The target was an RNA-binding protein from Marinifilaceae, or possibly one domain of it, with this sequence: MRRSNTKKIDELIRQVLKENNLDGRLKEYELVNSWEKVIGKSVANATTEIYIRNRKLFVKVRSSVIRNELIMIREGLIRALNREAQANIIDDIVVR

The starting binder was a nanobody, numbered here sequentially rather than by an antibody scheme: QVQLVESGGGLVQPGGSLRLSCAASGFTIRYYIMAWFRQAPGKEREGVSWLFNGPGIATYVDSVKDRFTISRHNANNTVYLQMNMLKPEDTAIYYCAAIRVRARGSDTSFDVYWGQGTQVTVSS

A model of the two together, with the target as the first chain:
């Protein structure tokens, strides 16, 4: 019951995405939605900014320790996130 | 447990302002498309404002453009709707929504999580 979505709500959401030239980015939104699942709540809570541009995932974290850890596991993260999205969405992660 | 709780509604005169808040628990709003909807008596629920992931793209239905501003404060896990120059036609129950995209091949669907709503009444 919690997923009360009807066809009408889905159509409205699609239209808003199209009007803002974001409808081609659906897989990117799905990838970003999966960040917390892939990285865990601790790192997700430390994440202050996250978005995709030009096939790169930009991530800002509030801890230099976490930033360094993300850099060390970057290649594994790319594979895991693309796997969650079932597509090759990103080819790099830029950690700030 | 996922929960969205709206607050900040009330009675206000035409031309007045209100700021609605939507506090989220059980999930992190940063990873969702966040939106405000409203439903006036006898009418269907309609979208009002949307805040997309990433660069913070915000959009608005034409009737509220330049009067309403959606924002989020990720540290408090809260979304806001600043409503200025309120008109009687803005009277409605306002609902916060968190939207998750599910793309499966060529099919795309959305999970929408709703709050309880907060009443806004604009009357002289």
């Amino acid at each position: 019951m919690r997923r009360s979505n009807t066809k009408k709500i889905d159509e409205l959401i699609r239209q808003v995405l199209k009007e803002n030239n974001l409808d081609g980015r659906l897989k990117e939104y799905e990838l970003v939605n999966s960040w917390e699942k892939v990285i865990g709540k601790s790192v997700a809570n430390a994440t202050t900014e996250i978005y995709i541009r030009n096939r790169k995932l930009f991530v800002k974290v509030r801890s230099s320790v976490i930033r360094n850890e993300l850099i060390m596991i970057r290649e594994g993260l790319i594979r895991a996130l693309n796997r969650e999205a079932q597509a090759n969405i990103i080819d790099d992660i830029v950690v700030r | 447990q996922v929960q969205l709780v709206e607050s900040g509604g009330g009675l206000v005169q035409p031309g007045g302002s209100l700021r609605l808040s939507c506090a989220a628990s059980g999930f992190t709003i940063r990873y969702y498309i966040m939106a405000w909807f409203r439903q006036a008596p006898g009418k269907e629920r309609e979208g009002v404002s949307w805040l997309f992931n990433g660069p913070g793209i915000a959009t608005y239905v034409d009737s509220v453009k330049d009067r309403f501003t959606i924002s989020r404060h990720n540290a408090n896990n809260t979304v806001y709707l600043q409503m200025n120059m309120l008109k009687p036609e803005d009277t409605a129950i306002y609902y916060c929504a968190a939207i998750r995209v599910r793309a499966r091949g060529s099919d795309t669907s959305f999970d929408v999580y709703w709050g309880q709503g907060t009443q806004v009444t604009v009357s002289s």

The site was mostly helical. One stretch of the target offered the hydrophobic side chains of Leu12, Ile13, Val16 and Leu17. Leu22, Leu26 and Tyr29 followed, with charged Lys27 and Glu30 among them, and beyond lay Trp35, Glu36, Ala44 and a strand bearing Ile50. All structures and binding outcomes described here were computed, with no affinity measurements behind them.

The starting sequence served as the working design for the first variant, G54R in CDR2. Gly54 only grazed the target's Ile50 and Tyr51. Computed against the working design, the mutation was about flat for binding and was not kept. Arg54 merely brushed the target's Tyr29 and Ile52, so the long, charged side chain apparently found no useful partner.

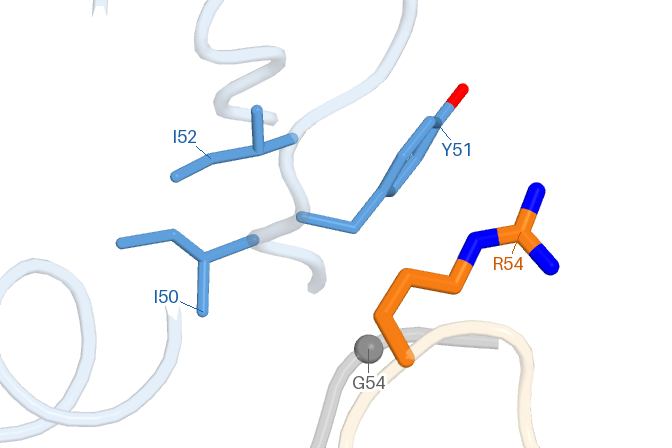
G54R near the target's Ile50, Tyr51 and Ile52, with the old side chain in gray, the new one in orange and target residues in blue. In every panel, a dashed line is a polar contact in that particular model; the text counts only contacts that most of the models share.

W50M replaced a CDR2 tryptophan that rested on the target's Leu12, Ile13 and Val16. The takeaway was that predicted binding held roughly steady, and Trp50 stayed. Methionine gave up Leu12 but still covered Ile13 and Val16, which suggested that a flexible hydrophobic chain could do most of the ring's work.

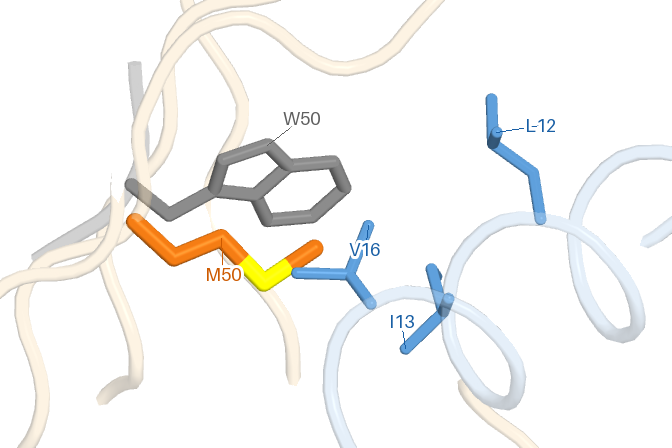
W50M with the target's Leu12, Ile13 and Val16.

Y31P, F52L and Y113R came together. In CDR1, Tyr31 lay against the target's Trp35, Ala44, Thr47 and Ile50, with hydrogen bonds from its backbone to Asn33 and its hydroxyl to the Ala44 backbone. Phe52 in CDR2 covered the target's Val16, Leu17, Leu22 and Tyr29, while Tyr113 in CDR3 hardly reached the target's Arg2. So edited, the binder was predicted to bind far less strongly, and the variant was dropped. No reliable pose emerged. Removing two well-packed aromatic rings was a plausible cause, though the mutations could not be separated.

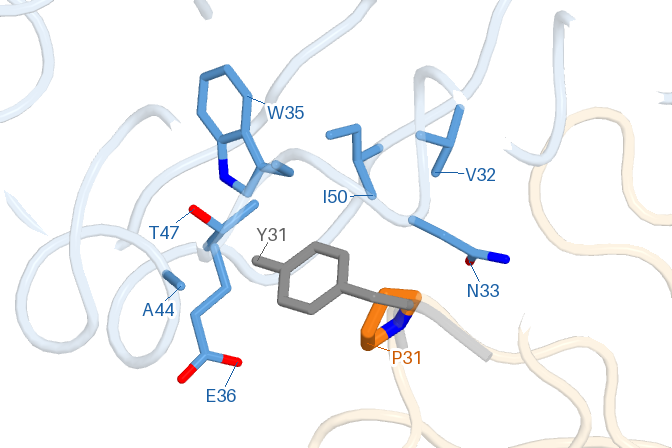
Y31P with target residues including Asn33, Trp35, Ala44 and Ile50.

Another variant combined R30K, Y31F and A103P. Arg30, beside Tyr31, hydrogen-bonded to the backbone of the target's Thr47 and leaned on Thr47, Thr48 and Ile50. Ala103 in CDR3 touched the target's Lys27 and bonded through its backbone to Glu30. The set was expected to leave binding about as it was and was not adopted. Lys30 kept the Thr47 bond, and Phe31 kept the ring's packing and added the target's Glu36. Pro103, lacking a backbone NH, only rested against Glu30. Small gains and losses may have cancelled.

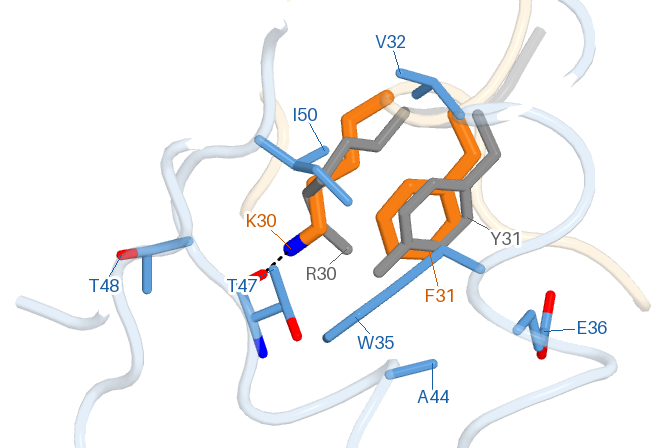
Y31F and R30K with the target's Trp35, Glu36, Thr47, Thr48 and Ile50.

R30Q and Y31W revisited those CDR1 contacts, together with V101S. Val101 in CDR3 sat on the target's Leu26 and Tyr29, its backbone bonded to Asn33. In the model this combination disfavored binding, and it was set aside. Gln30 lost the bond to the target's Thr47, Trp31 kept Ile50 but left Trp35 and Ala44, and Ser101 retained only Tyr29. Tryptophan may have been too bulky for the pocket, but all three positions lost contacts.

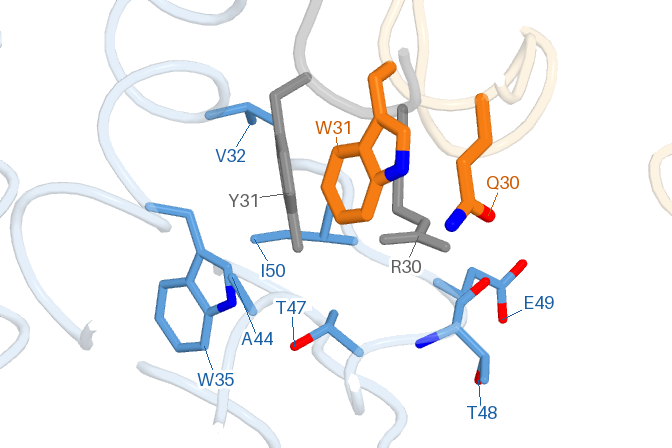
Y31W and R30Q with the target's Trp35, Ala44, Thr47, Thr48 and Ile50.

T59K, R102D and A103H were tried as a group. Thr59 in CDR2 touched and hydrogen-bonded to the target's Asn20, Arg102 skimmed Glu30, and Ala103 met Lys27 and Glu30. The computed result was negative for binding, and the working design stood. The pose was too uncertain to read. An aspartate near the target's Glu30 could have been repelled, but that remained a guess.

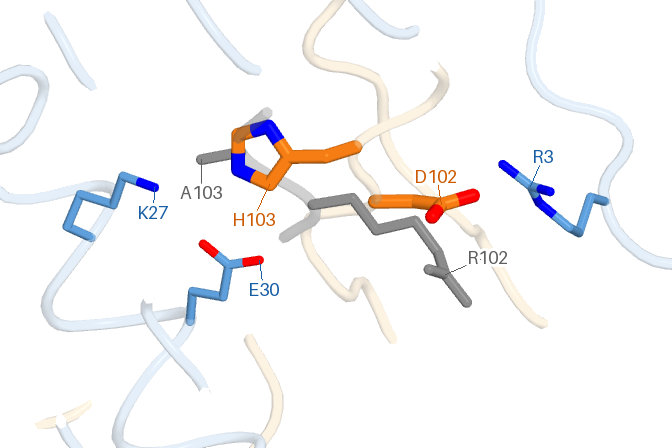
A103H and R102D, laid onto the earlier design's pose, with the target's Arg3, Lys27 and Glu30.

A103S alone added a hydroxyl to the alanine beside the target's Lys27 and Glu30. Here predicted binding improved, and this variant became the working design. Ser103 preserved the backbone bond to Glu30 and added side-chain hydrogen bonds to both charged residues. A small polar group seemed to suit this spot, engaging its neighbors without crowding them.

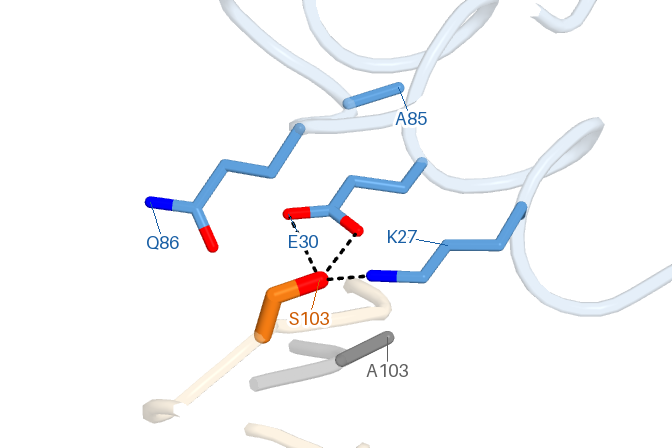
A103S with the target's Lys27, Glu30, Ala85 and Gln86.

G54I returned to the glycine that scarcely reached the target's Ile50 and Tyr51. With this mutation the binder was predicted to bind more strongly, and it was carried forward alongside A103S. Ile54 nestled against the target's Tyr29 and Val32, and its backbone hydrogen-bonded to Tyr29. Since arginine had done little here, the gain probably came from compact hydrophobic bulk filling an unused space.

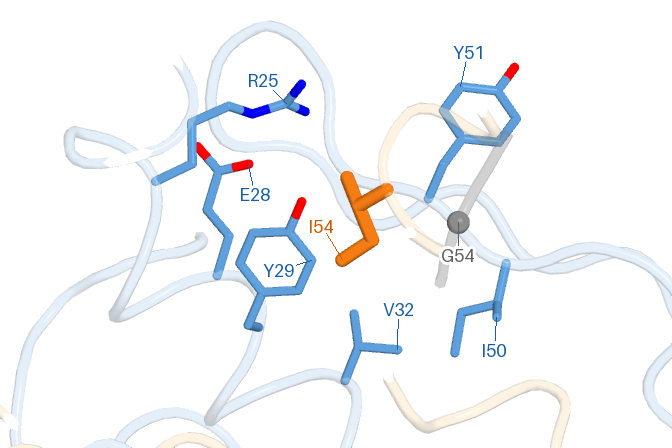
G54I with target residues including Tyr29, Val32, Ile50 and Tyr51.

F110T changed a CDR3 phenylalanine that spanned the target's Asp10, Ile13, Arg14, Leu17 and Leu26. It was expected to weaken binding greatly and was rejected. Thr110 formed hydrogen bonds to Asp10 and still touched Ile13, but no longer reached Arg14, Leu17 or Leu26. The new polar contacts apparently could not repay the loss of a ring buried between helices.

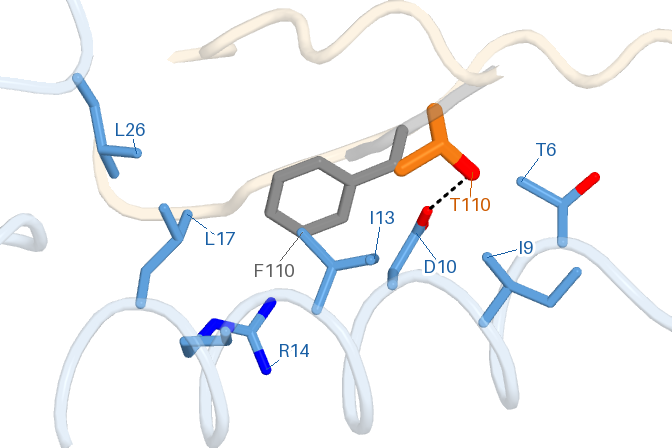
F110T with the target's Asp10, Ile13, Arg14, Leu17 and Leu26.

V101N put an amide where valine lay on the target's Leu26 and Tyr29 and made a backbone bond to Asn33. This CDR3 mutation strongly disfavored modelled binding, so Val101 remained. Asn101 traded those contacts for a hydrogen bond to the Leu26 backbone, and the binder's Ile33 and Asn53 also came away from Tyr29. The valine likely held together a hydrophobic cluster around that target ring.

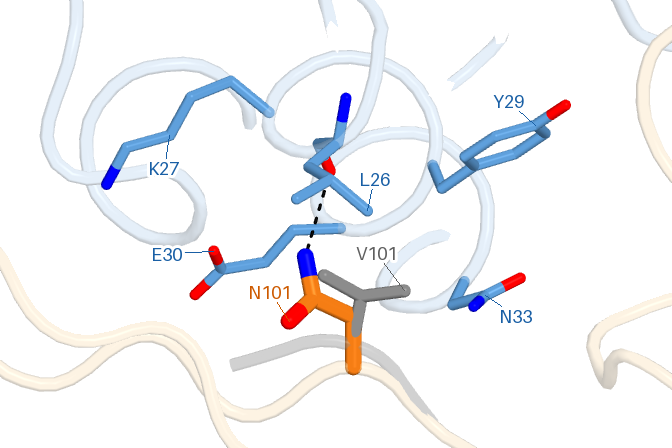
V101N with the target's Leu26, Lys27, Tyr29, Glu30 and Asn33.

T28A, T59S and F110W made up one variant. Thr28 in CDR1 bonded to the target's Glu36 through both backbone and side chain, Thr59 touched Asn20, and Phe110 bridged Ile13, Leu17, Leu26 and their neighbors. The computed comparison was negative for binding, and none of the three was kept. Trp110 reached the same target residues as phenylalanine and Ser59 hydrogen-bonded to Asn20, but Ala28 lost the bonds to Glu36. That was the most visible loss, although a poorer fit of tryptophan could not be excluded.

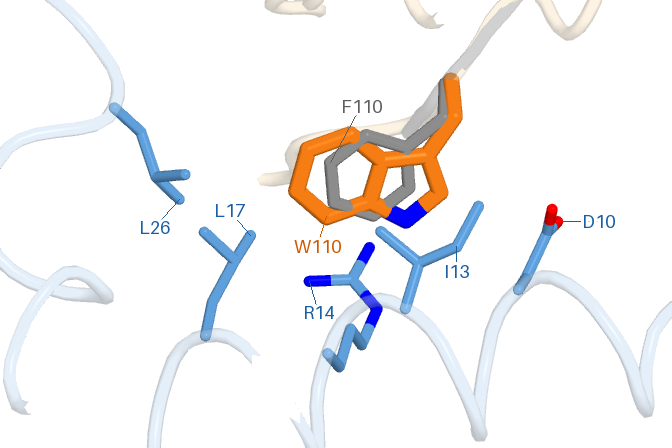
F110W with the target's Asp10, Ile13, Arg14, Leu17 and Leu26.

I33G, I54V and T108D touched all three CDRs. Ile33 rested on the target's Tyr29, Ile54 on Tyr29 and Val32, and Thr108 on Leu26, with a backbone bond to Arg14. Predicted binding deteriorated sharply, and the variant was discarded. Gly33 made no stable contact, and Val54 lost Val32 and its backbone bond to Tyr29, while Asp108 kept threonine's contacts. Thinner packing around the target's Tyr29 was a likely cause, though placing a charge beside Leu26 may also have hurt.

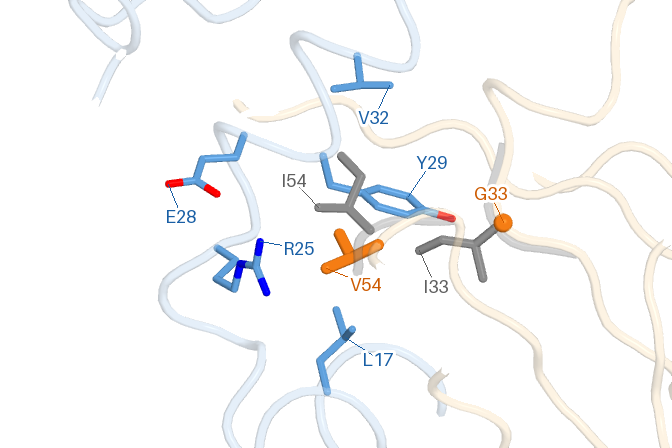
I54V and I33G with target residues including Glu28, Tyr29 and Val32.

I33V, V101Y and V112I followed. Ile33 and Val101 both lay against the target's Tyr29, Val101 also met Leu26 and Asn33, and Val112 in CDR3 only brushed Ile9 and Ile13. Carrying all three, the binder was predicted to bind much less strongly, and the working design was unchanged. Ile112 gained packing on the target's Asn5, Ile9 and Ile13 and a backbone bond to Ser4. However, Val33 fell out of contact, and Tyr101 lay over Leu26, Lys27 and Glu30, away from Tyr29. Uncovering Tyr29 may have outweighed the gains.

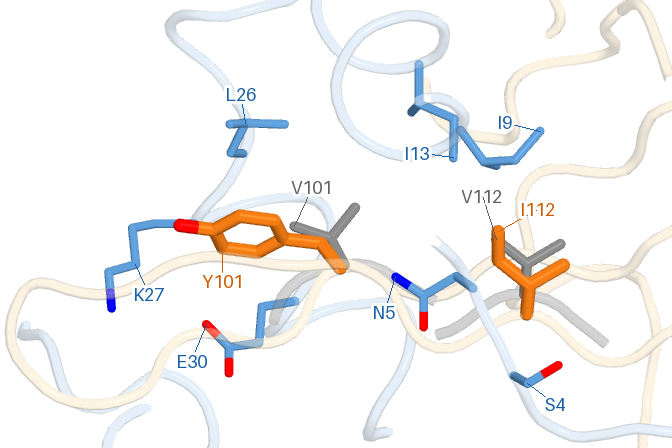
V112I and V101Y with the target's Ser4, Asn5, Ile9, Ile13, Leu26, Lys27 and Glu30.

Y31K replaced the tyrosine that now sat among the target's Val32, Trp35, Glu36, Ala44 and Ile50, hydrogen-bonded to Asn33 and Ala44. It was expected to weaken binding severely and was not kept. Lys31 formed a salt bridge with Glu36 but abandoned the pocket, and the binder's Thr28 lost a hydrogen bond to that glutamate. An exposed ion pair seemed a poor substitute for a buried ring.

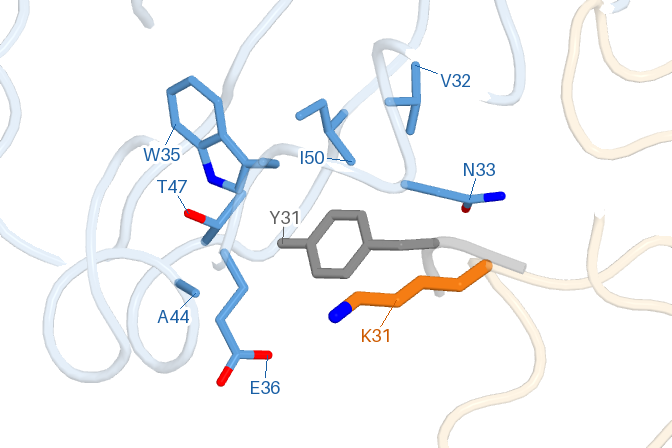
Y31K with the target's Val32, Trp35, Glu36, Ala44 and Ile50.

F27R altered a phenylalanine that made only glancing contact with the target's Glu36. This CDR1 mutation was predicted to disfavor binding, and Phe27 stayed. Arg27 also made a salt bridge with Glu36, but the binder's Thr28 lost a bond to that residue and Tyr31 lost its backbone bond to the target's Asn33. Phenylalanine at this position often supports the fold of CDR1, so replacing it may have unsettled the loop.

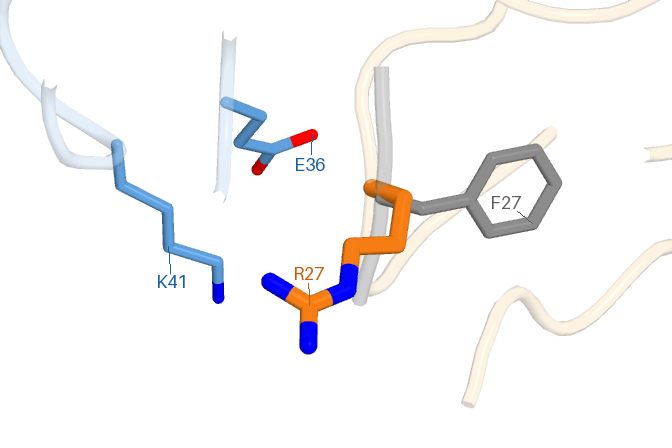
F27R with the target's Glu36 and Lys41.

F52M exchanged the CDR2 ring covering the target's Val16, Leu17 and Leu22 for a flexible chain. The computed outcome was strongly negative for binding, and the mutation was dropped. Met52 reached only Leu22, and the binder's Trp50 slipped off Leu12 and Ile13. Methionine had been tolerated at position 50, but position 52 appeared to need a broad, rigid ring, perhaps to brace its neighbor as well.

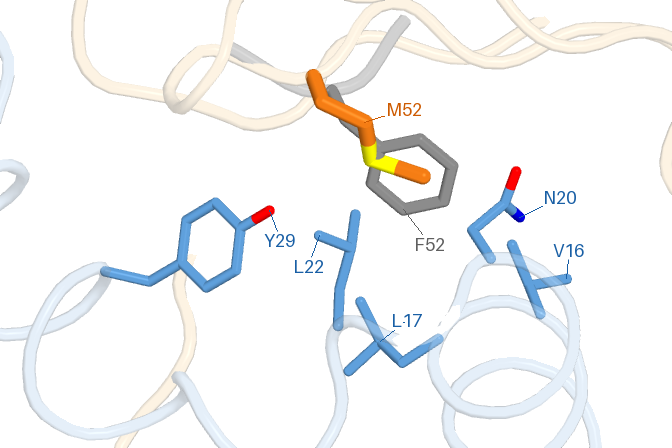
F52M with the target's Val16, Leu17, Asn20, Leu22 and Tyr29.

Y31F returned, this time with G56S and A58T. Tyr31 filled the pocket by the target's Trp35 and Ile50, its hydroxyl bonded to the Ala44 backbone, while Gly56 and Ala58 in CDR2 had no lasting target contact. Predicted binding improved, and all three mutations entered the working design. Phe31 lost the hydroxyl bond but kept the packing and added the target's Thr47. Ser56 and Thr58 stayed off the target. Elsewhere, the binder's Gly26 gained a backbone bond to Lys41, Tyr32 met Asn33, and Ile54 reached Tyr51. The loops may have settled more closely, but no single mutation could be credited, especially as Y31F had earlier belonged to a neutral variant.

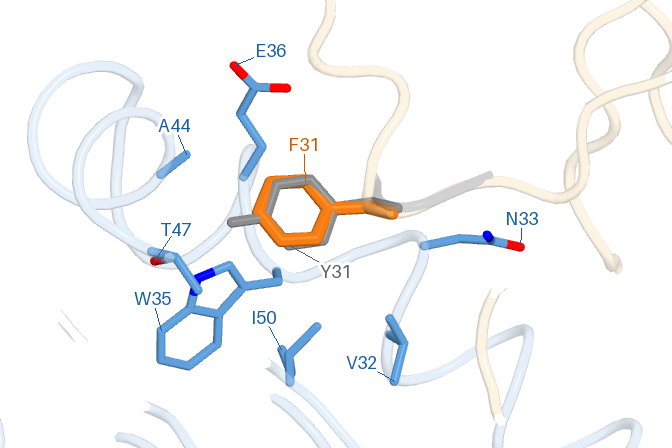
Y31F with the target's Val32, Trp35, Glu36, Ala44, Thr47 and Ile50.

I54L, R102V and S103K were applied together. Ile54 lay against the target's Glu28, Tyr29, Val32 and Tyr51, Arg102 grazed Glu30, and Ser103 bonded to Glu30 through backbone and hydroxyl. With these mutations the binder was predicted to bind less strongly, so they were not adopted. Leu54 kept most of isoleucine's contacts and Val102 remained peripheral. Lys103 lost the side-chain bond to Glu30 and brought a positive charge close to the target's Lys27, making repulsion a reasonable but unproven explanation.

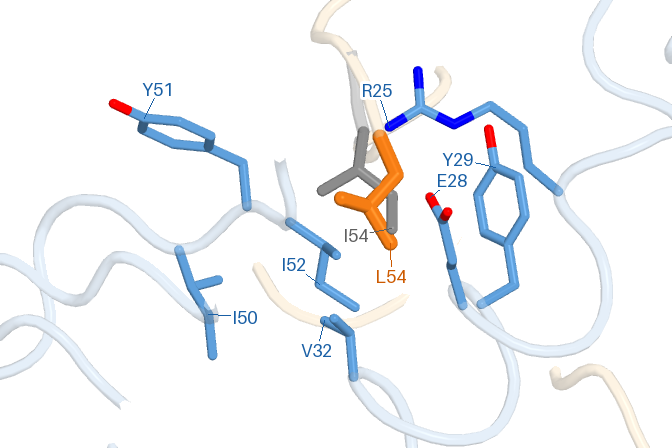
I54L with target residues including Glu28, Tyr29, Val32 and Tyr51.

The best design overall carried Y31F, G54I, G56S, A58T and A103S. It was predicted to bind far better than the start, with a confidently modelled interface, and its sequence was: QVQLVESGGGLVQPGGSLRLSCAASGFTIRFYIMAWFRQAPGKEREGVSWLFNIPSITTYVDSVKDRFTISRHNANNTVYLQMNMLKPEDTAIYYCAAIRVRSRGSDTSFDVYWGQGTQVTVSS

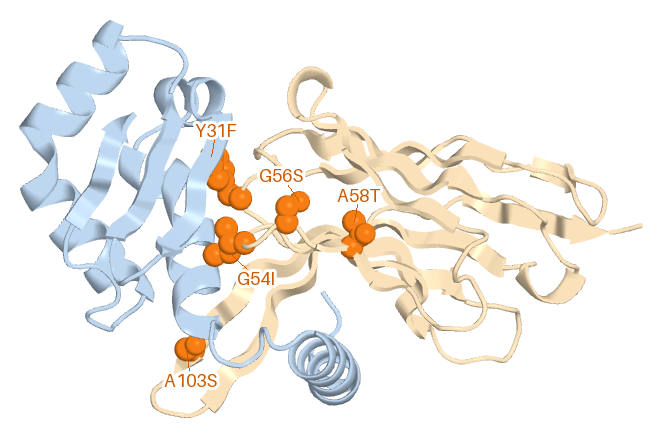
The whole final complex, with the target in pale blue, the binder in pale orange and the side chains that differ from the start as orange spheres.

Taken together, the predictions favored well-fitted hydrophobic packing. Three binder rings carried much of the interface: phenylalanine or tyrosine at 31 in the pocket by the target's Trp35, Ala44 and Ile50, Phe52 over Val16, Leu17 and Leu22, and Phe110 across Ile13, Leu17 and Leu26. Around the target's Tyr29 they favored branched aliphatic side chains, namely Val101, Ile54 and, on evidence from combined mutations only, Ile33. Position 50 accepted either tryptophan or methionine.

The favored polar contacts came from small hydroxyl residues: the binder's Ser103 at the target's Glu30, and probably Thr28 at Glu36. The predictions argued against trading packed side chains for hydrogen bonds or salt bridges, against thinning the cover over the target's Tyr29, against arginine in place of the binder's Phe27 and, more tentatively, against a positive charge beside the target's Lys27.